# Mutating a nanobody against a Serratia DUF4377 domain-containing protein

Target, a DUF4377 domain-containing protein from Serratia: MSQPVNKDGNHTEVLLVNSALVNCTGVAPMKCMQVRHSAQEPWGLFYTGIEGFTFEPGYNYRLKVQVTQVENPPADASSLRYTLIEQLEKNKA

Starting nanobody binder, numbered sequentially along its chain: QVQLQESGGGLVQAGGSLRLSCAASGNISILDYMGWYRQAPGKEREFVAAIVSDGSTYYADSVKGRFTISRDNAKNTVYLQMNSLKPEDTAVYYCASGIPRYWGQGTQVTVSS

The predicted pose of the binder on its target:
Amino acid sequence: MSQPVNKDGNHTEVLLVNSALVNCTGVAPMKCMQVRHSAQEPWGLFYTGIEGFTFEPGYNYRLKVQVTQVENPPADASSLRYTLIEQLEKNKA
Amino acid sequence: QVQLQESGGGLVQAGGSLRLSCAASGNISILDYMGWYRQAPGKEREFVAAIVSDGSTYYADSVKGRFTISRDNAKNTVYLQMNSLKPEDTAVYYCASGIPRYWGQGTQVTVSS
Repeated sequence: MSQPVNKDGNHTEVLLVNSALVNCTGVAPMKCMQVRHSAQEPWGLFYTGIEGFTFEPGYNYRLKVQVTQVENPPADASSLRYTLIEQLEKNKA
Repeated sequence: QVQLQESGGGLVQAGGSLRLSCAASGNISILDYMGWYRQAPGKEREFVAAIVSDGSTYYADSVKGRFTISRDNAKNTVYLQMNSLKPEDTAVYYCASGIPRYWGQGTQVTVSS
């Protein structure tokens, strides 16, 4: 049974990762993973990394990740850190 | 941190219309898209619609042609115009961001026959 995410809590999520990086613009031009929570949703641009995960182009991934609140984050940075718990699927695209 | 606040829910007769609003505040520059989800009694929460920062829109098949998502960037507010409402649309409607995922508190929409 899934539970809503509390704004103050650390939690786990399942993320779908597309097989290619795309050009994106953070502070400067960069490459972003494309990530979504379910197949019905649009791909979102993922401007950071997932600690413990090394992206390999050509594979679609389904990942279980820990999402944690970063204490005193730098200005303009996300207050959330993503850490790999388990690679649930890795499928050739 | 990001806060999402829904408004505009209520009771409406079938065939009627409602417009939901979701105002975003806090560190919103990190959000990739905004969307709407709904959860009817006894059912899983389901995707309804999303609007991406580039203006692209996405809809669940069950609402295409009846619901329209739009955005006012100056107000950091996303809207869901719901027309031709049916009793099957009765649910708690949640606003959410994509990545990172933040949720609003939900607003009840009840469509009477």

All structures and binding effects here are computed rather than observed.

## Variant 1

How do G98A and R101N, both in CDR3, affect the bound state of the starting design, our first parent?

Result: It is predicted to be strongly destabilised, so the parent stays. R101 had hydrogen-bonded to target H37 and formed a salt bridge with target E41, while G98 only grazed H37. The variant has no reliable placement, plausibly because short, neutral asparagine cannot replace that bridge.

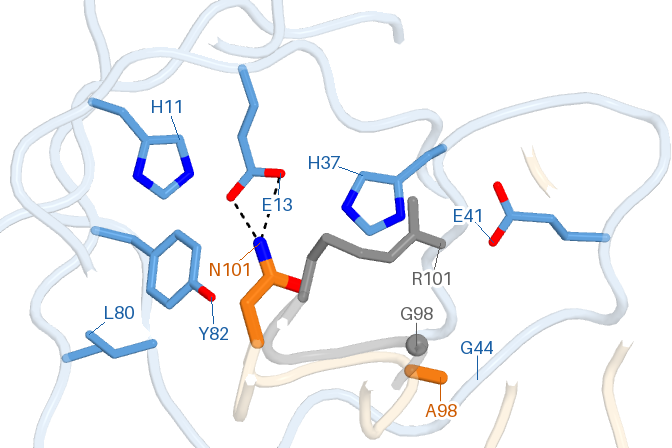
G98A and R101N near target H37 and E41, with old side chains gray, new ones orange and target residues blue. In every panel, a dashed line is a polar contact in that particular model; only those that persist from model to model count as bonds in the text.

## Variant 2

Do Y33M in CDR1 and G98N in CDR3 improve or worsen binding?

Result: They improve predicted binding, and this becomes the parent. M33 keeps the tyrosine's contact with target P42 but loses its hydrogen bond to E41, while N98 gains a backbone hydrogen bond to target H37. The binder shifts: A50 and V52 leave target P42, and framework residues R45, F47 and Y94 meet target P4, P42 and Q3, respectively. Neither mutation can be credited alone.

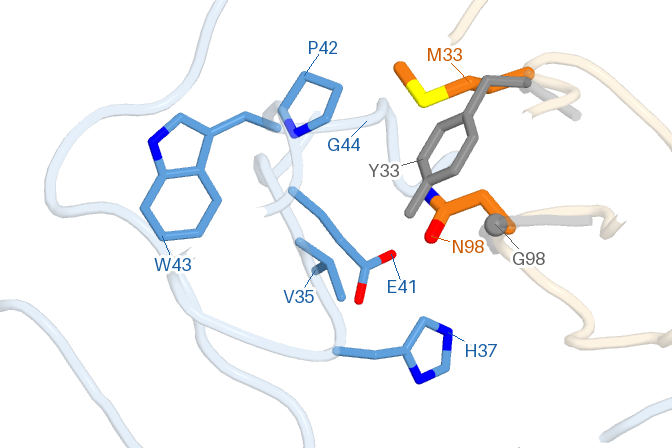
Y33M and G98N near target H37, E41 and P42.

## Variant 3

Do I30S in CDR1 and S53I in CDR2 improve binding?

Result: No, predicted binding worsens, and both are dropped. Neither position holds steady contact with the target before or after. Binder R45 and Y94 lose their hold on target Q3 and P4 as A50 regains P42, so the effect may be indirect.

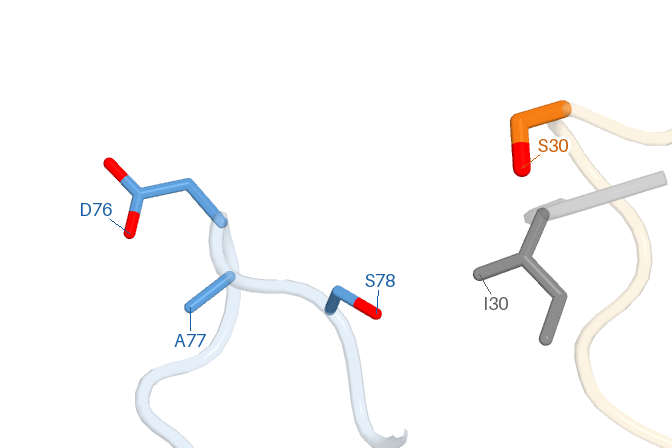
I30S near target D76, A77 and S78.

## Variant 4

What do the CDR3 mutations N98S and R101K do to binding?

Result: They sharply impair it in the prediction, and the parent stands. N98 had bonded to target H37, and R101 had rested against H37 while pairing with E41. No dependable pose remains. Lysine keeps the charge, so arginine's flat guanidinium group may matter, though N98S could share the blame.

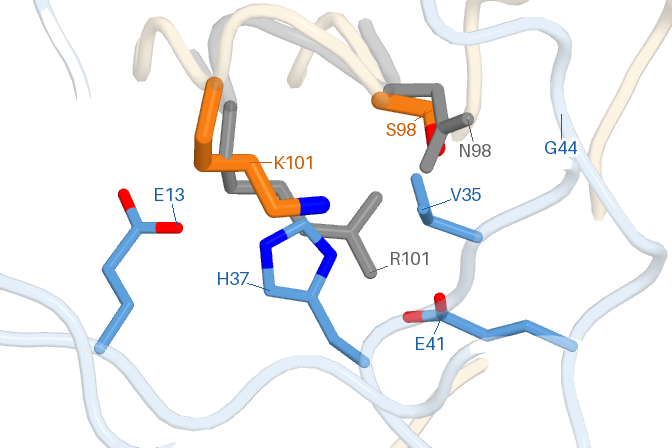
N98S and R101K near target H37 and E41.

## Variant 5

Do R101L and Y102F in CDR3 hurt binding?

Result: Yes, badly, as modelled, and neither is kept. The binder's position becomes uncertain. Y102 only brushed target N6 and L80, so the likelier cause is leucine's inability to form R101's salt bridge with target E41.

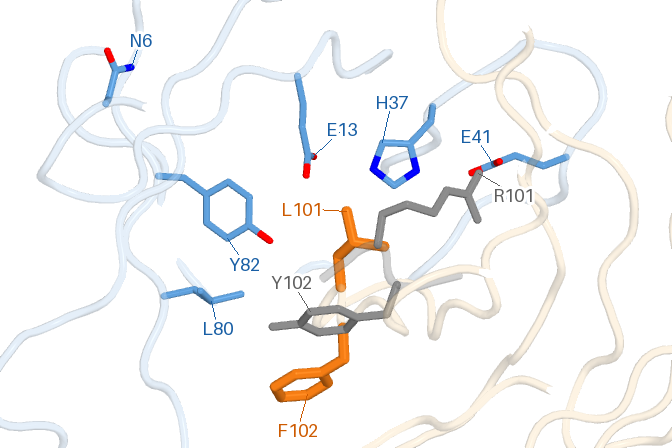
R101L and Y102F near target N6, H37, E41 and L80.

## Variant 6

How would you characterise the impact of P100F and Y102L in CDR3?

Result: The modelled bound state is greatly destabilised, and the parent is retained. P100 had lain against target L80, which Y102 touched lightly. Despite keeping R101, the variant finds no convincing pose. Proline's rigid ring may help shape this loop.

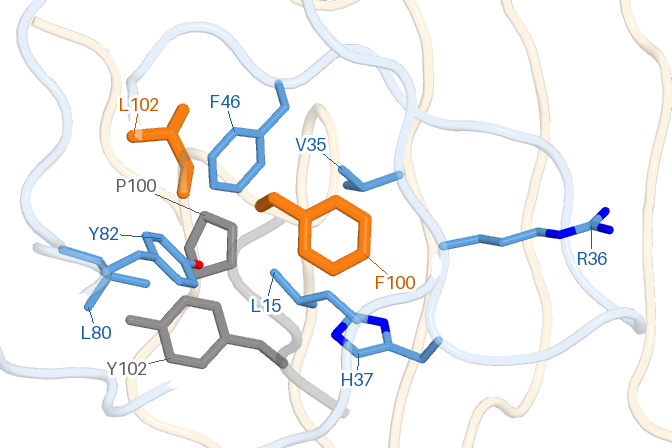
P100F and Y102L near target F46, L80 and Y82.

## Variant 7

Can you tell whether S29K in CDR1 and S56D in CDR2 improve or worsen binding?

Result: They are predicted to improve it, giving a new parent. S29 had no lasting contact, whereas the long, positive K29 forms a salt bridge with target D76. Position 56 makes no steady contact either way, so lysine is the likelier contributor, although it is not tested alone.

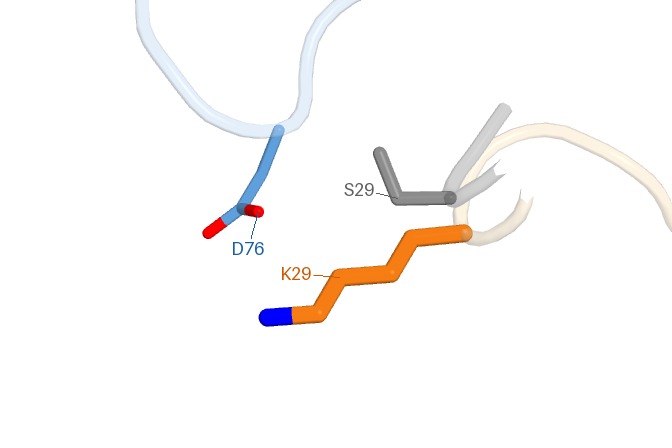
S29K near target D76.

## Variant 8

Do V52L in CDR2 and I99W in CDR3 improve binding?

Result: No, computed binding is much worse, and both are discarded. I99 touched target V35 and F46. The larger W99 also reaches R36, H37, G44 and Y82, and forms a backbone-to-backbone hydrogen bond with target Y47. However, binder K29 loses D76, M33 loses P42 and N98 loses its backbone bond to H37. Position 52 has no steady contact before or after. The bulky ring may gain its contacts at its neighbours' expense.

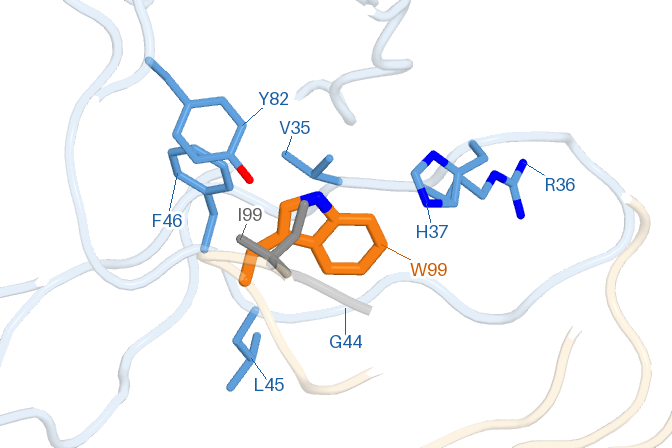
I99W near target V35, R36, H37, G44 and F46.

## Variant 9

What effect do I99L and R101N in CDR3 have on binding?

Result: They are predicted to impair it severely, leaving the parent in place. No trustworthy pose emerges. Leucine resembles the isoleucine that contacted target V35 and F46, so losing R101's grip on target H37 and E41 seems the larger change.

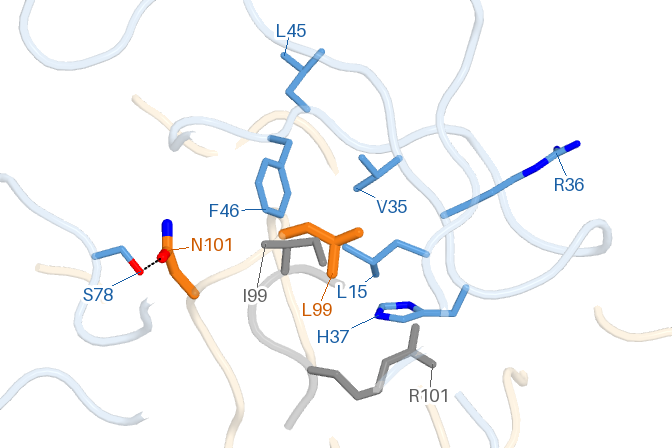
I99L and R101N near target V35, H37 and F46.

## Variant 10

Do R101I and Y102L in CDR3 hurt binding?

Result: Yes, heavily, by prediction, so the parent continues. The variant cannot be placed reliably. Isoleucine offers no charge to target E41, which probably matters more than altering Y102's faint contact with target N6 and L80.

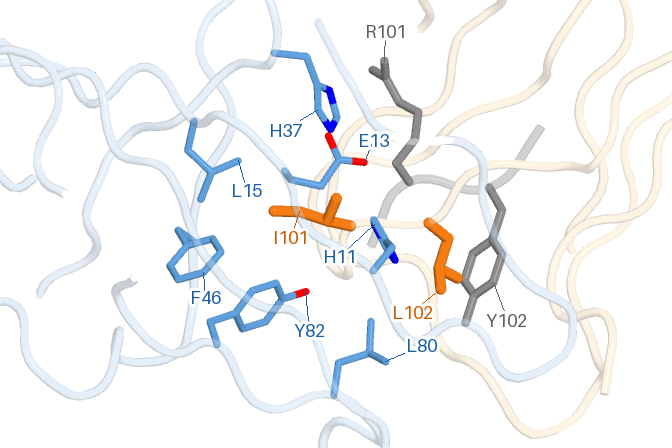
R101I and Y102L near target H37, L80 and Y82.

## Variant 11

How do K29S in CDR1 and N98G in CDR3 affect the bound state?

Result: It is computed to be much less stable, and neither reversion is kept. S29 loses the salt bridge to target D76, and G98 merely skims target H37, where N98 made backbone and side-chain hydrogen bonds. Binder M33 and R45 also leave target G44 and P4. Polar links seem to be lost with nothing to compensate.

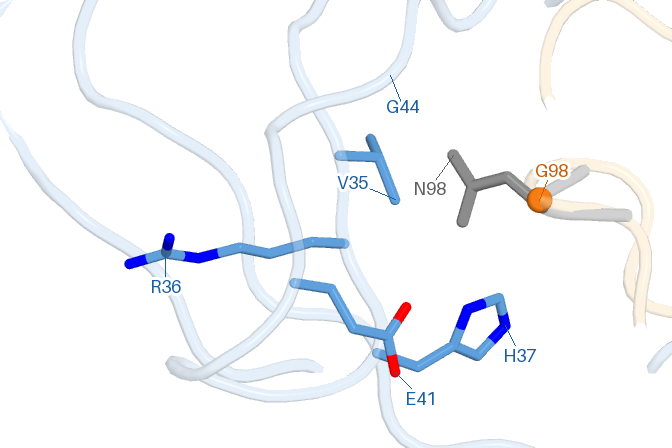
N98G near target H37, E41 and G44.

## Variant 12

Do K29S and I30S in CDR1 improve or worsen binding?

Result: They worsen predicted binding, and the parent is unchanged. Neither serine holds steady contact, whereas K29 paired with target D76 and I30 brushed target S78. Binder M33 leaves target G44, and R45 and Y94 leave P4. The drop is smaller than in variant 11, hinting that N98 helps this parent.

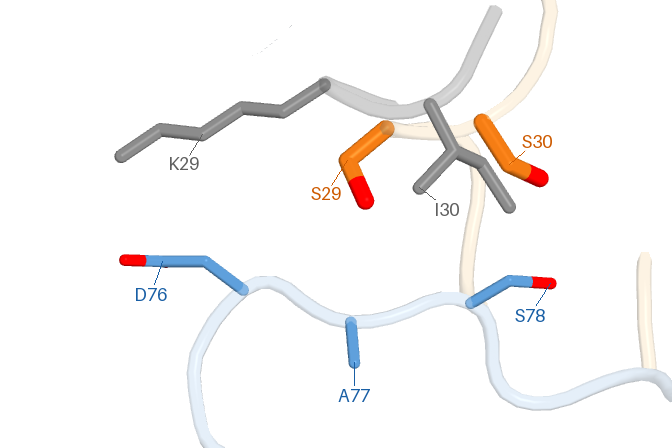
K29S and I30S near target D76 and S78.

## Variant 13

Do P100L and R101G in CDR3 improve binding?

Result: No, modelled binding is far worse, and both are set aside. P100 had contacted target L80, and R101 target H37 and E41; now no credible pose is found. Removing both proline's constraint and arginine's side chain probably leaves the loop floppy and unanchored.

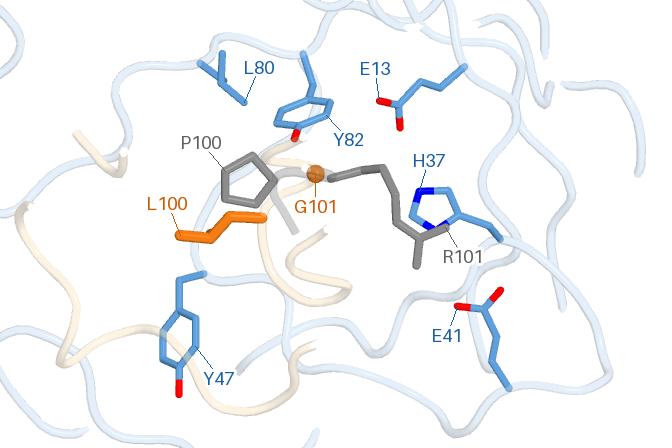
P100L and R101G near target H37, E41 and L80.

## Variant 14

What do N98G and I99W in CDR3 do to binding?

Result: They enhance predicted binding, and this becomes the parent. G98 gives up the hydrogen bonds to target H37. W99 extends isoleucine's contacts with target V35 and F46 to R36, H37 and G44, and its backbone bonds to that of target Y47.

The binder shifts. D32 now hydrogen-bonds to target Y47, Y37 meets target H37, and P100 meets target T48, while F47 and W103 release target Q40 and N6. Each mutation belonged to a much poorer variant earlier (8 and 11), so glycine may provide the room or flexibility that tryptophan needs. Those variants also carried other mutations, leaving this an inference.

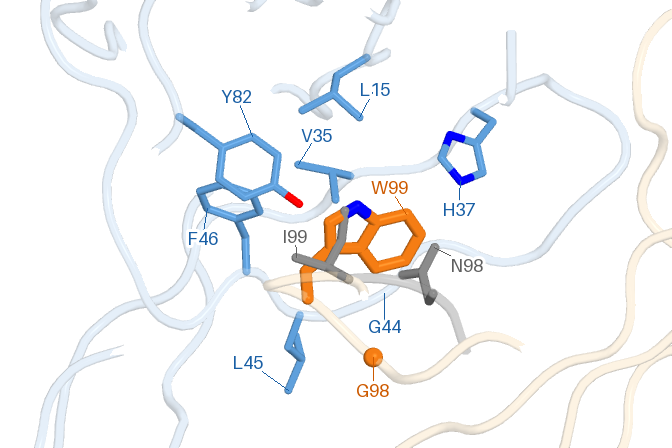
N98G and I99W near target V35, H37, G44 and F46.

## Variant 15

Do K29W in CDR1 and R101Y in CDR3 hurt binding?

Result: Yes, the predicted loss is large, and the parent is kept. The variant has no well-defined pose. In this parent, K29 only grazes target V27, whereas R101 pairs with target E41 and bonds to H37 and Y82. Uncharged tyrosine is unlikely to reproduce that network.

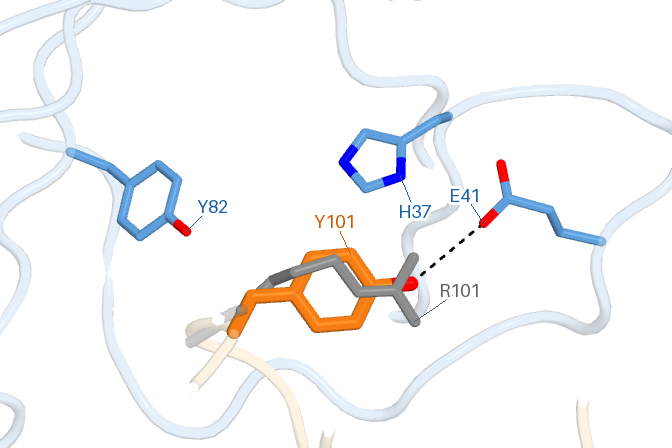
R101Y near target H37, E41 and Y82.

## Variant 16

How would you characterise the effect of P100G and Y102D in CDR3?

Result: The bound state is predicted to be much weaker, so both are dropped. P100 had nestled against target T48, S78, L80 and Y82, while Y102 hydrogen-bonded to S79 and lay against L80. Neither replacement keeps steady contact, suggesting that the rings supplied useful shape and surface. Binder D32 also moves from target Y47 to L45, and M33 leaves G44.

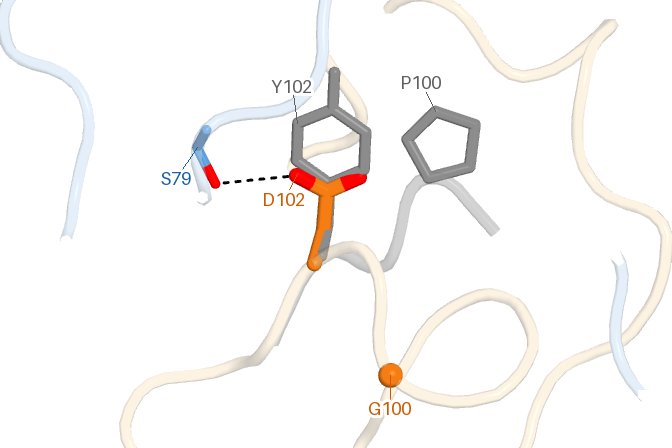
P100G and Y102D near target S79, with the old binder laid onto the new pose.

## Variant 17

Do I30M and M33Q in CDR1 improve or worsen binding?

Result: They greatly worsen computed binding, and the parent remains. M30 contacts target G26 and Y47, where isoleucine only brushed Y47. The more polar Q33, however, just skims target P42, W43 and G44, losing methionine's closer fit against G44. The pose shifts and binder D32 loses its hydrogen bond to target Y47, costs that apparently outweigh the new contacts.

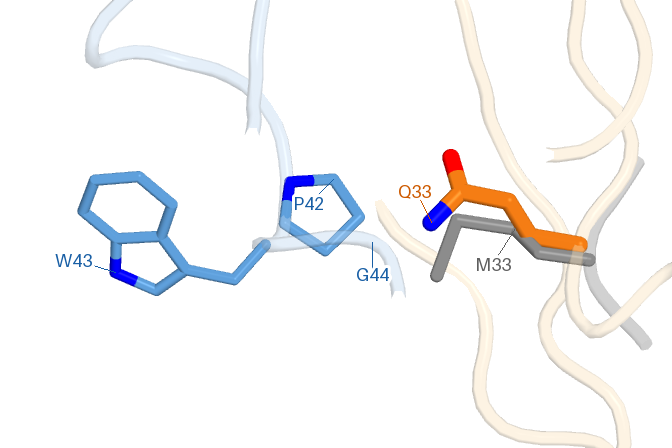
M33Q near target P42, W43 and G44.

## What this target wants from a binder

The best design is variant 14, which carries S29K, Y33M, S56D and I99W, with position 98 back to glycine. It is predicted to bind far better than the start, and its interface is modelled with confidence.

Final sequence: QVQLQESGGGLVQAGGSLRLSCAASGNIKILDMMGWYRQAPGKEREFVAAIVSDGDTYYADSVKGRFTISRDNAKNTVYLQMNSLKPEDTAVYYCASGWPRYWGQGTQVTVSS

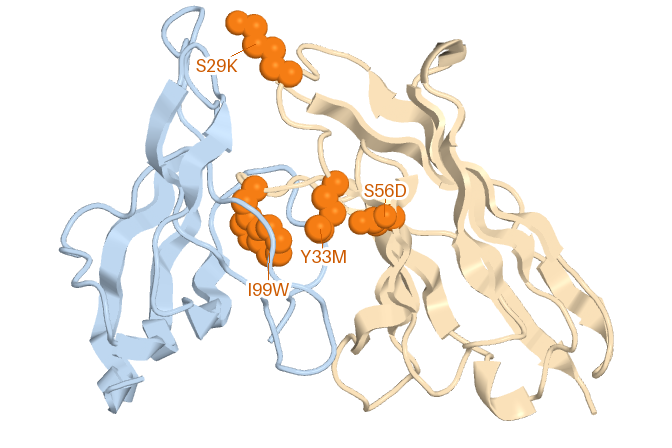
The final complex, with the target pale blue, the binder pale orange and side chains that differ from the start as orange spheres.

The predictions favor an interface centred on CDR3. Position 101 suits arginine, which engages target H37, E41 and Y82. Every variant replacing it, even with lysine, fares far worse, though each carries a second mutation. Position 99 suits a large aromatic side chain against target V35, H37 and F46, but tryptophan succeeds only alongside G98 in these variants. Compact, rigid P100 and aromatic, hydrogen-bonding Y102 cover the target surface around S79 and L80.

In CDR1, the models favor D32 as a hydrogen-bond partner for target Y47 and nonpolar M33 against G44. K29 pairs with target D76 only in the earlier pose, and D56 has no evident contact role. Binder Y37, F47 and Y58 supply aromatic contacts around target E41 and P42, while R45, Y94 and W103 meet the target's N-terminal stretch.

The predictions argue against replacing R101, stripping the rings from positions 100 and 102, or adding bulk without regard to its neighbours, since extra contacts at one position can accompany a poorer interface overall.